The binder covers a patch on a Methylobacterium response regulator made up of one helix's exposed face, a neighboring strand, nearby loops and the edge of a second helix. Leucines and isoleucines give this surface a nonpolar middle, bordered by acidic side chains. The structures and outcomes described here come from computation, and real binding may differ.

Target sequence: MVGTSLADTEPTVLVVEDETLVALDIEIAIEDAGMRVAGHAIRGSEAIALADAHRPDLALVDLQLLDGATGIAVAKHIITHGGMVVFMTANRSALPADLAGACGVIGKPFTGAGLVAALRFLKLVLAHQPIATAPPQCLELGSSCEPLSTSDVASTGEGPQNDLASSKRLIN

Starting binder sequence: SAARQFAVRNEVRGDMLYQLRMIRKRGGKKAAKLFEELVAAVNAFNKSDDDSDETIDRLYDMVDEVMDVLA

The predicted pose of the binder on its target:
């Protein structure tokens, strides 16, 4: 297996989406948010293979793909193997209340600016940073992925440091 | 082999998304219908098993047609 270390400067994102225009908009937003596309899958089987090969920091997963309604199975696989999943769907009611363990869901349709804002928020979650603002409206977080607020962080430590290790302890 | 065909198809799909990003970045209403036709052709390629040289060449010819209009 050949993979990139998690110490790379940009988080990596797997795009699991079968509609070309939607995938295009997602990839543009990933780059604008300062993240990198790790791969693009149009079928659940492809998504699982690419996730295993590339170990992306984040997967953006649609529920309906070219091989059927395989998005939830893709998400469960990635989560079980330690990855973060956020769904992207026009059909929120197809997801259980616990989002099948996913970190969140982004509703379709989305604006480019809304998606960039959601990805920047998720970038902070991935970095275990305290977050002072609510997620943007297009992003609904699951209970498994709620970040610490700044008020929670203030109760636990010394003055702030530009140090991700301190943030990781606060989130755990 | 199936693994080789998967790799070729992934490479072409990646190239097409890159070209579509460059076209959208340029903008221009003159190419809008051709852009939509290219998107439809990429979707059709994704849904088919046809990775013949002729089919792939046609996708790149369509890219060239869009770029000619935008020039």
């Amino acid at each position: 297996m050949v993979g990139t270390s998690l110490a790379d400067t940009e988080p990596t994102v797997l795009v699991v989406e079968d509609e070309t225009l939607v995938a295009l908009d997602i990839e543009i937003a990933i780059e604008d948010a300062g993240m990198r596309v790790a791969g693009h899958a149009i079928r659940g089987s492809e998504a699982i293979a690419l996730a295993d090969a590339h170990r992306p920091d984040l997967a953006l997963v649609d529920l309906q793909l070219l091989d059927g309604a395989t998005g939830i199975a893709v998400a469960k696989h990635i989560i079980t193997h330690g990855g973060m999943v956020v769904f992207m769907t026009a059909n929120r009611s197809a997801l259980p209340a616990d989002l099948a363990g996913a970190c969140g869901v982004i509703g379709k349709p989305f604006t480019g600016a809304g998606l960039v804002a959601a990805l920047r928020f998720l970038k902070l979650v991935l970095a275990h940073q305290p977050i002072a603002t609510a997620p943007p409206q297009c992003l609904e977080l699951g209970s498994s992925c709620e970040p610490l607020s700044t008020s929670d962080v203030a109760s636990t430590g010394e003055g702030p440091q530009n140090d991700l290790a301190s943030s990781k302890r606060l989130i755990n | 082999s199936a693994a080789r065909q998967f790799a070729v198809r992934n490479e072409v799909r990646g190239d097409m998304l890159y070209q579509l990003r460059m076209i959208r970045k340029r903008g221009g209403k003159k190419a809008a219908k051709l852009f939509e036709e290219l998107v439809a052709a990429v979707n059709a390629f994704n849904k088919s098993d046809d990775d013949s040289d002729e089919t792939i060449d046609r996708l790149y010819d369509m890219v060239d047609e869009v770029m000619d209009v935008l020039a």

The binder has 71 residues in three helices. Helix 1 runs across target L24, I28 and H40, with arginines reaching the acidic border, while helix 2 meets target T20, L21 and I42. Mutations always refer to the binder. Each mutant is made from, and compared with, the best design so far, called the reference.

For L17V/N46F, predicted affinity falls far below that of the starting reference. In the reference, binder L17 on helix 1 lies against target L24, E27 and H40, and binder N46 on helix 2 rests on target I42 while making a backbone hydrogen bond to target R43. The mutant cannot be placed reliably, so neither the shorter valine nor the bulkier phenylalanine can be singled out.

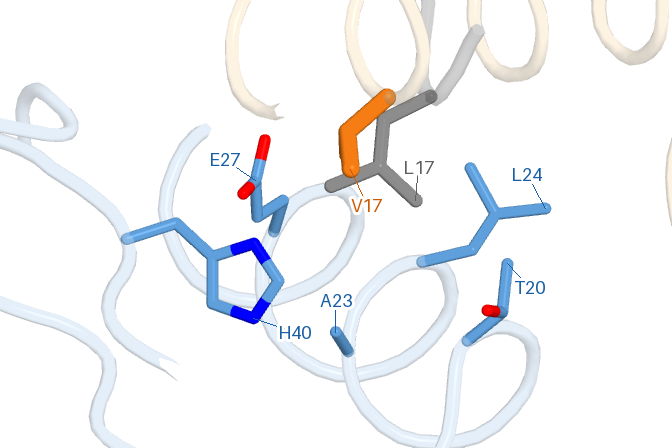
L17V is shown near target L24, E27 and H40, with the old side chain gray, the new one orange and target residues blue. The close-ups each come from a single predicted structure, whose polar contacts are dashed; only those that persist from model to model count as bonds in the text.

The binder with N43D is predicted to outbind the reference, and replaces it. Both residues hydrogen-bond from helix 2 to the side chain and backbone of target T20. That threonine sits at the start of a helix, where a carboxylate is plausibly a better acceptor than an amide. The gain comes even though binder R13 now lies close to the like charge of target R43.

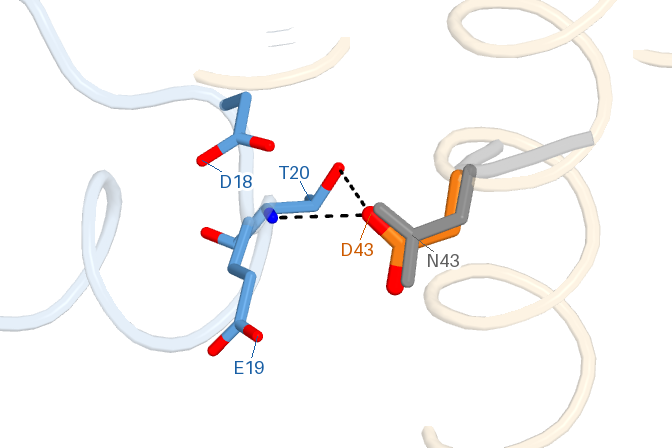
N43D is shown beside target D18, E19 and T20.

D57N is expected to leave affinity about intact, and the reference stands. This helix 3 position has no lasting contact with the target as either residue. Binder R13 is no longer close to target R43, with no evident benefit.

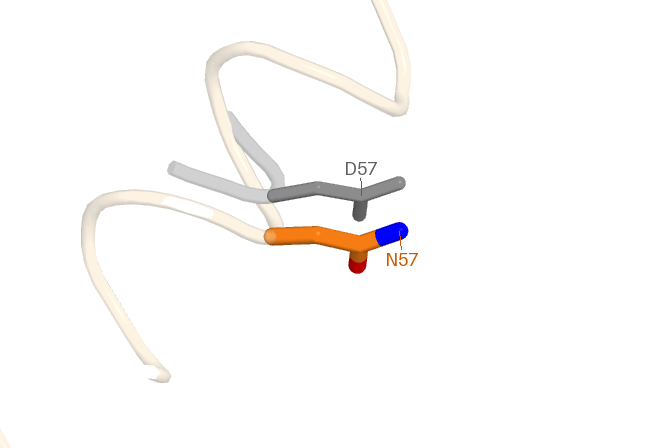
D57N is shown with no target residue near enough to draw.

If R13M/R26Q/V42L is tested, the prediction puts it ahead of the reference, so all three mutations carry forward. Binder R13 lies on target H40 and I42, bonds to the H40 backbone and pairs with target E46, whereas methionine only grazes target T20 and H40. Binder N10 now bonds to that backbone, and binder L17 adds target A23. Binder position 42 touches target T20 as either residue, and position 26 stays off the interface. Removing the charge near target R43 may help, but no mutation is isolated.

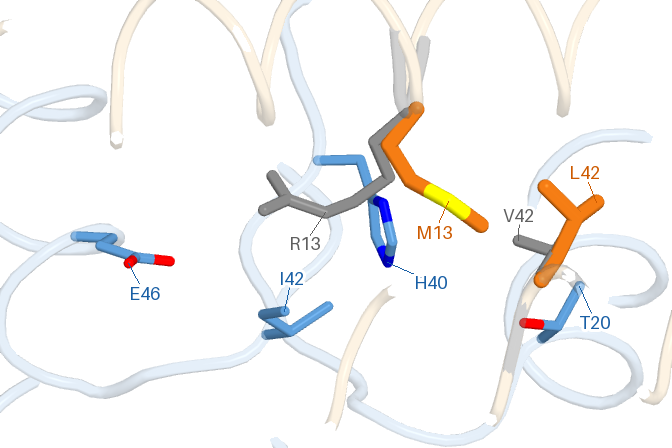
R13M and V42L are shown with target T20, H40, I42 and E46.

F6Y/R24L/D43Q renders the binder much weaker in the prediction, with no trustworthy pose. In the reference, binder F6 rests on target E46 and L50, binder R24 pairs with target D25 and touches I28, and binder D43 holds target T20. Leucine cannot form the salt bridge and glutamine changes the reach and charge at position 43, so either could contribute, as could the added hydroxyl.

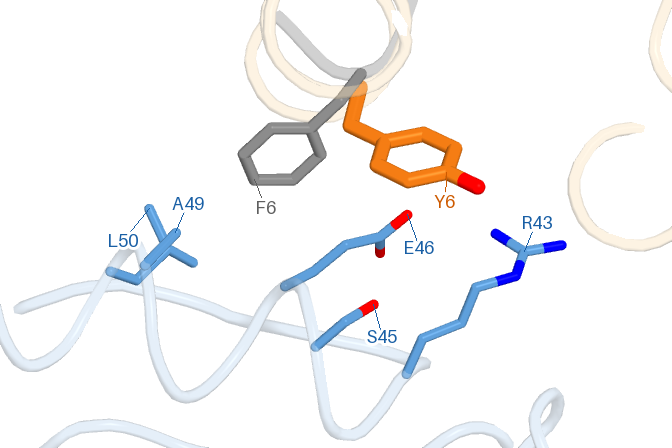
F6Y, laid onto the earlier design's pose, is shown near target E46, A49 and L50.

With D57N/V66I, the binder is expected to hold the target more firmly, and this becomes the reference. Neither helix 3 position makes steady contact before or after, so the contacts do not explain the gain. D57N alone was neutral in an earlier background, which hints at V66I, perhaps acting through the binder's own packing.

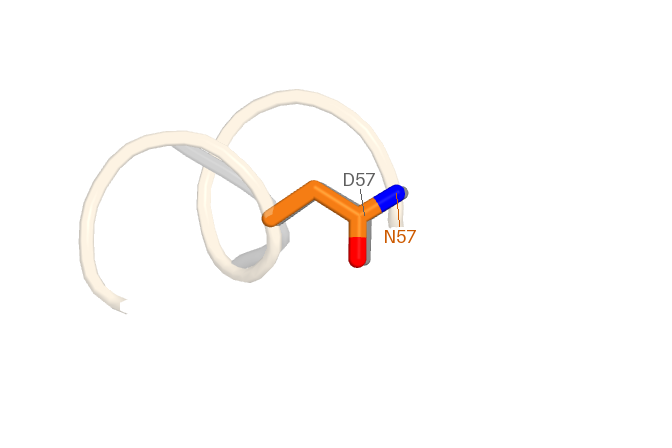
D57N is shown, with no target residue within drawing range.

For N10S/L17N/D43L, computed affinity drops sharply against the reference. The mutant has no reliable pose. In the reference, binder N10 bonds to the backbone of target H40, binder L17 covers target A23, L24, E27 and H40, and binder D43 bonds to target T20. A polar group at a packing site and a leucine at a hydrogen-bonding site are both plausible liabilities.

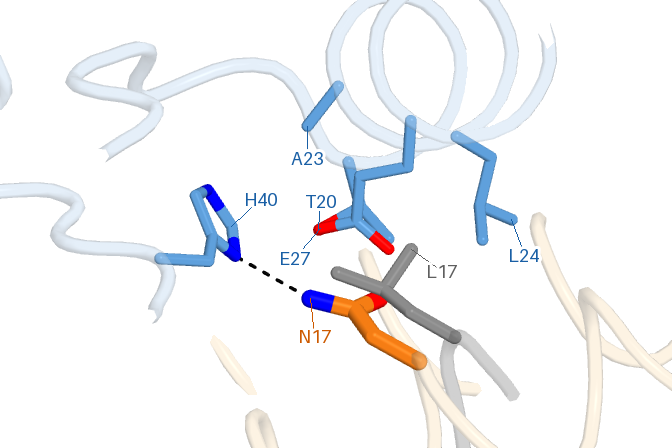
L17N is shown with target A23, L24, E27 and H40.

The binder with F6Y/L17K/F35M is predicted to underperform the reference by a wide margin. Binder K17 gains a salt bridge to target E27 and a hydrogen bond to H40, but gives up leucine's packing on target A23 and L24. Binder M35 on helix 2 loses the phenylalanine's contact with target L24, which binder R21 also leaves. Binder Y6 keeps target L50 but not E46, and binder N10 loses its backbone bond. The new polar contacts apparently cannot make up for these losses, notably around target L24.

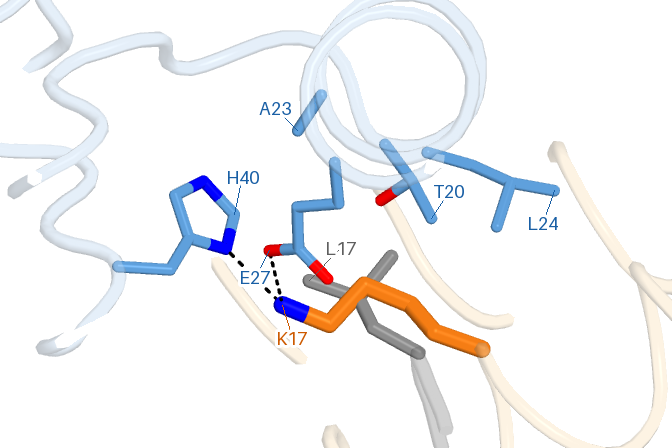
L17K is shown among target A23, L24, E27 and H40.

L17N/D43N/N46F is expected to lower affinity greatly. The pose moves, and binder N17 only brushes target E27 and E31 in place of leucine's broad packing. Binder N43 keeps the bond to the side chain of target T20 but loses the one to its backbone. Binder F46 lies on target H40 and I42 without the backbone bond to target R43. Reversing the favorable N43D probably accounts for part of the decline.

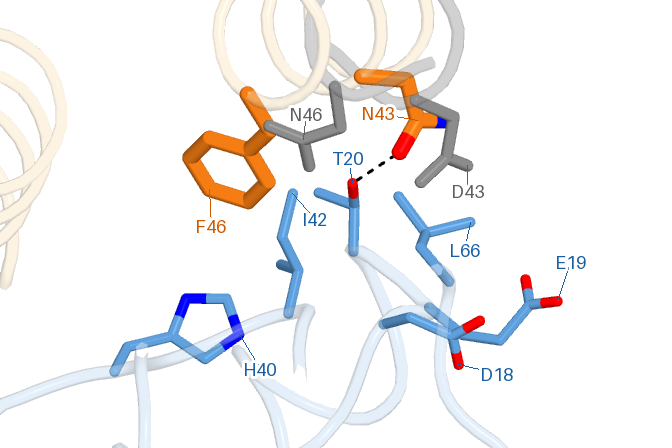
N46F and D43N are shown with target T20, H40, I42 and L66.

If E36A/D68E is tested, it should come out level with the reference according to the prediction, and it is not kept. Binder positions 36 on helix 2 and 68 on helix 3 have no persistent target contact in either design, consistent with their tolerance.

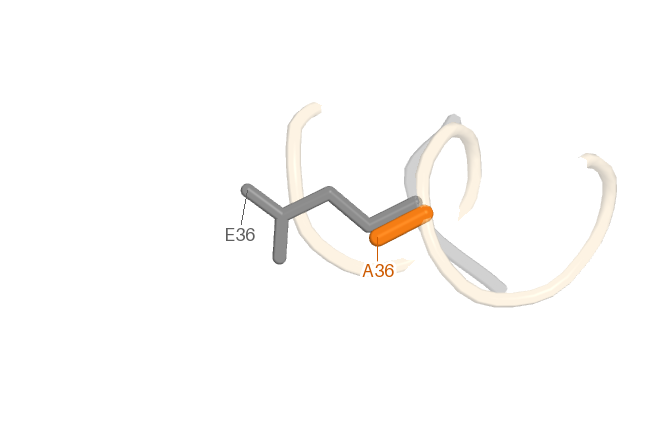
E36A is shown with no target residue close enough to include.

N10P/D68E leaves the binder far less potent in modelled binding. Proline loses the bond from binder N10 to the backbone of target H40, and binder F6 slips off target L50. Binder position 68 remains off the interface. Since D68E was tolerated alongside E36A, the likelier cause is proline, which lacks a backbone NH and may distort helix 1.

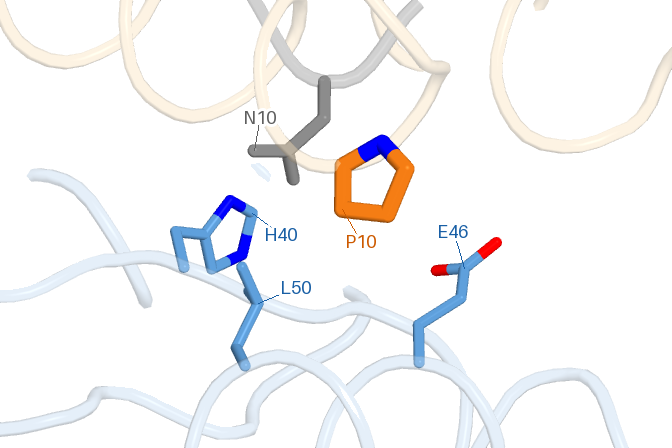
N10P is shown near target H40, E46 and L50.

With Q5K/L17R/M22Q, the binder is predicted to grip the target more firmly, and it takes over as the reference. Binder R17 keeps leucine's packing on target L24 and E27, trades A23 and H40 for I28, and forms salt bridges with target E27 and E31. The pose shifts, with binder R9 replacing N10 at the backbone of target H40 and engaging its side chain too, while binder L20 and R21 leave target L24. Binder positions 5 and 22 make no steady contact. Unlike the earlier lysine, arginine pairs with the acids while still covering target L24, an attractive explanation, though neither was tried alone.

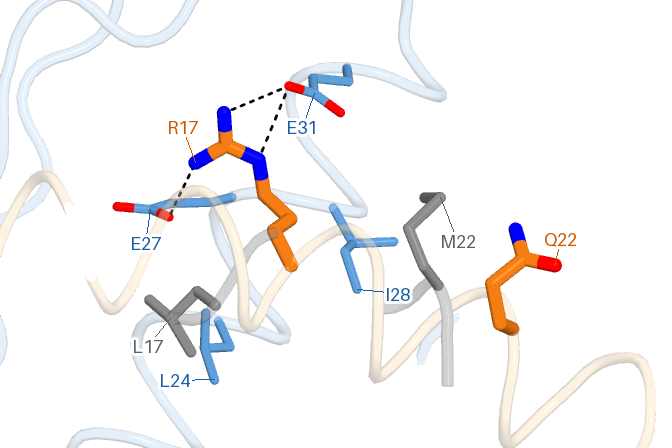
L17R and M22Q are shown with target L24, E27, I28 and E31, the old binder laid onto the new pose.

For M16E/F35Y/L42I, predicted affinity is greatly diminished. Binder M16 on helix 1 covers target T20 and L24, while glutamate makes no lasting contact. Binder position 35 moves from target L24 to L21, and position 42 sits more fully on target T20. The binder shifts, its R9 losing the target H40 backbone and its F6 leaving target E46 and L50. Uncovering target L24 and bringing an acid toward an acidic surface may both cost binding.

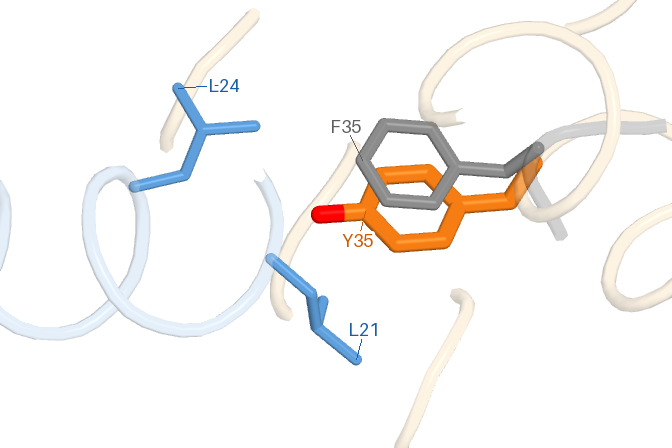
F35Y is shown beside target L21 and L24.

The binder with M13I is expected to fall well short of the reference. Binder M13 by now lies against target L24 and H40, whereas isoleucine holds no steady contact. The pose changes and binder R9 loses target H40, which binder R17 touches instead. This single mutation suggests that the site needs a long, flexible side chain, and that hydrophobicity alone is insufficient.

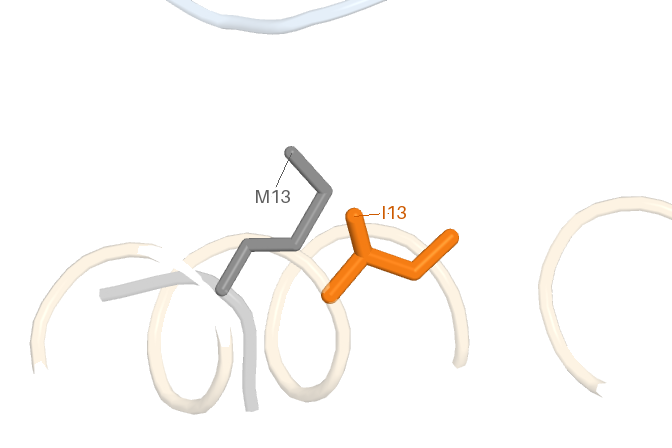
M13I is shown with the old binder laid onto the new pose and no target residue near enough to draw.

V39E is expected to cut affinity steeply. Binder V39 on helix 2 only skims target T20 and L21, while glutamate lies against L21. Again the binder moves and its R9 lets go of target H40. A longer, charged side chain probably fits poorly beside this leucine, so even a lightly touching position can matter.

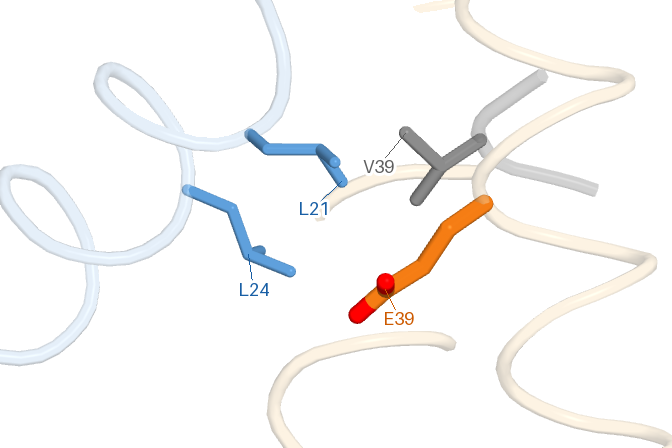
V39E is shown with target L21 and L24, the old binder laid onto the new pose.

If R9V/M16I/R17Y is tested, the prediction places it far behind the reference. Binder R9 bonds to target H40, lies on H40 and I42, and pairs with target E46, but valine retains only a slight touch on H40. Binder I16 keeps target L24 and loses T20. Binder Y17 meets target I28 and E31 without arginine's salt bridges or its contact with L24. Binder D43 also loses the target T20 backbone. The damage is probably shared among these sites.

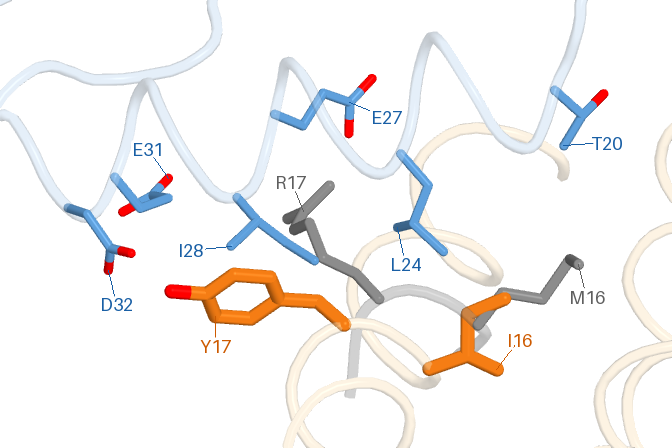
R17Y and M16I are shown with target T20, L24, E27, I28 and E31.

R9L/R17I/L20I renders the binder less potent in the prediction. Binder L9 still lies on target H40 and I42, and binder I17 on target L24, E27 and I28, but the arginines' hydrogen bonds and salt bridges are gone. Binder position 20 loosens from target I28, and binder M16 leaves target T20. The decline is milder than for the previous mutant, suggesting that retained packing recovers part of what the arginines provide.

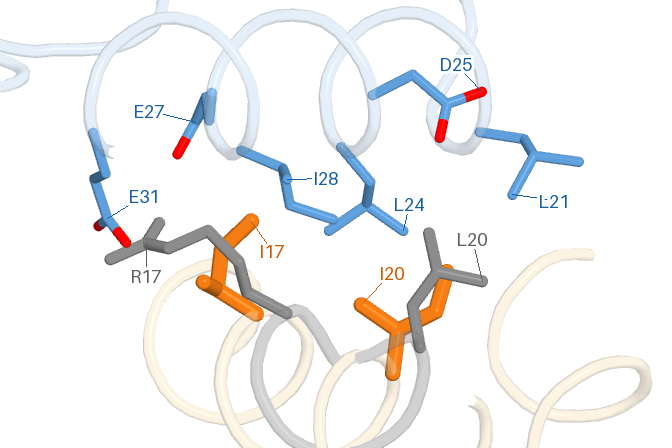
R17I and L20I are shown with target L21, L24, E27, I28 and E31.

The best design overall is Q5K/R13M/L17R/M22Q/R26Q/V42L/N43D/D57N/V66I, which has a confidently modelled interface and is predicted to bind far better than the start.

Final binder sequence: SAARKFAVRNEVMGDMRYQLRQIRKQGGKKAAKLFEELVAALDAFNKSDDDSDETINRLYDMVDEIMDVLA

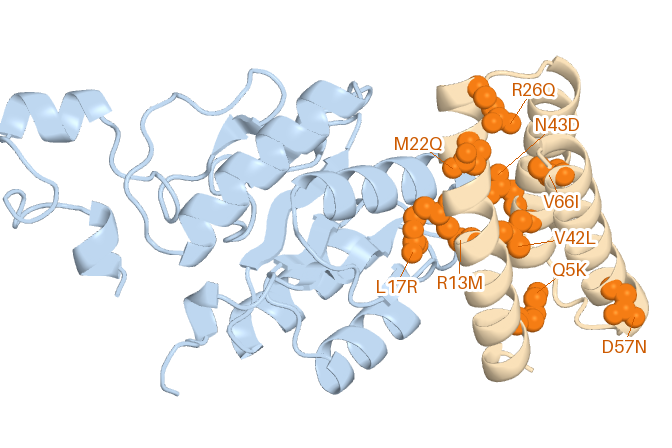
The final complex is shown with the target pale blue, the binder pale orange and the side chains that differ from the start as orange spheres.

The predictions favor a binder that covers the nonpolar patch around target L24 and I28 and pairs with the acids at its border. Binder M13, M16, F35 and the stem of R17 cover target L24, with binder L20 on target I28. Long, basic side chains suit the border: binder R17 meets target E27 and E31, binder R21 meets target E31 and D32, and binder R24 meets target D25. Binder R9 secures target H40 and E46, with binder F6 nearby on target E46 and L50. On helix 2, aspartate is favored at position 43 for target T20, while binder N46 and K47 rest on target I42 and L66, respectively.

The clearest things to avoid, each seen as a single mutation, are isoleucine at binder position 13 and glutamate at 39, while aspartate outperforms asparagine at 43. Combined mutations also argue, less directly, against proline at 10, an acid at 16, uncovering target L24, and replacing the arginines at 9 and 17 with uncharged residues.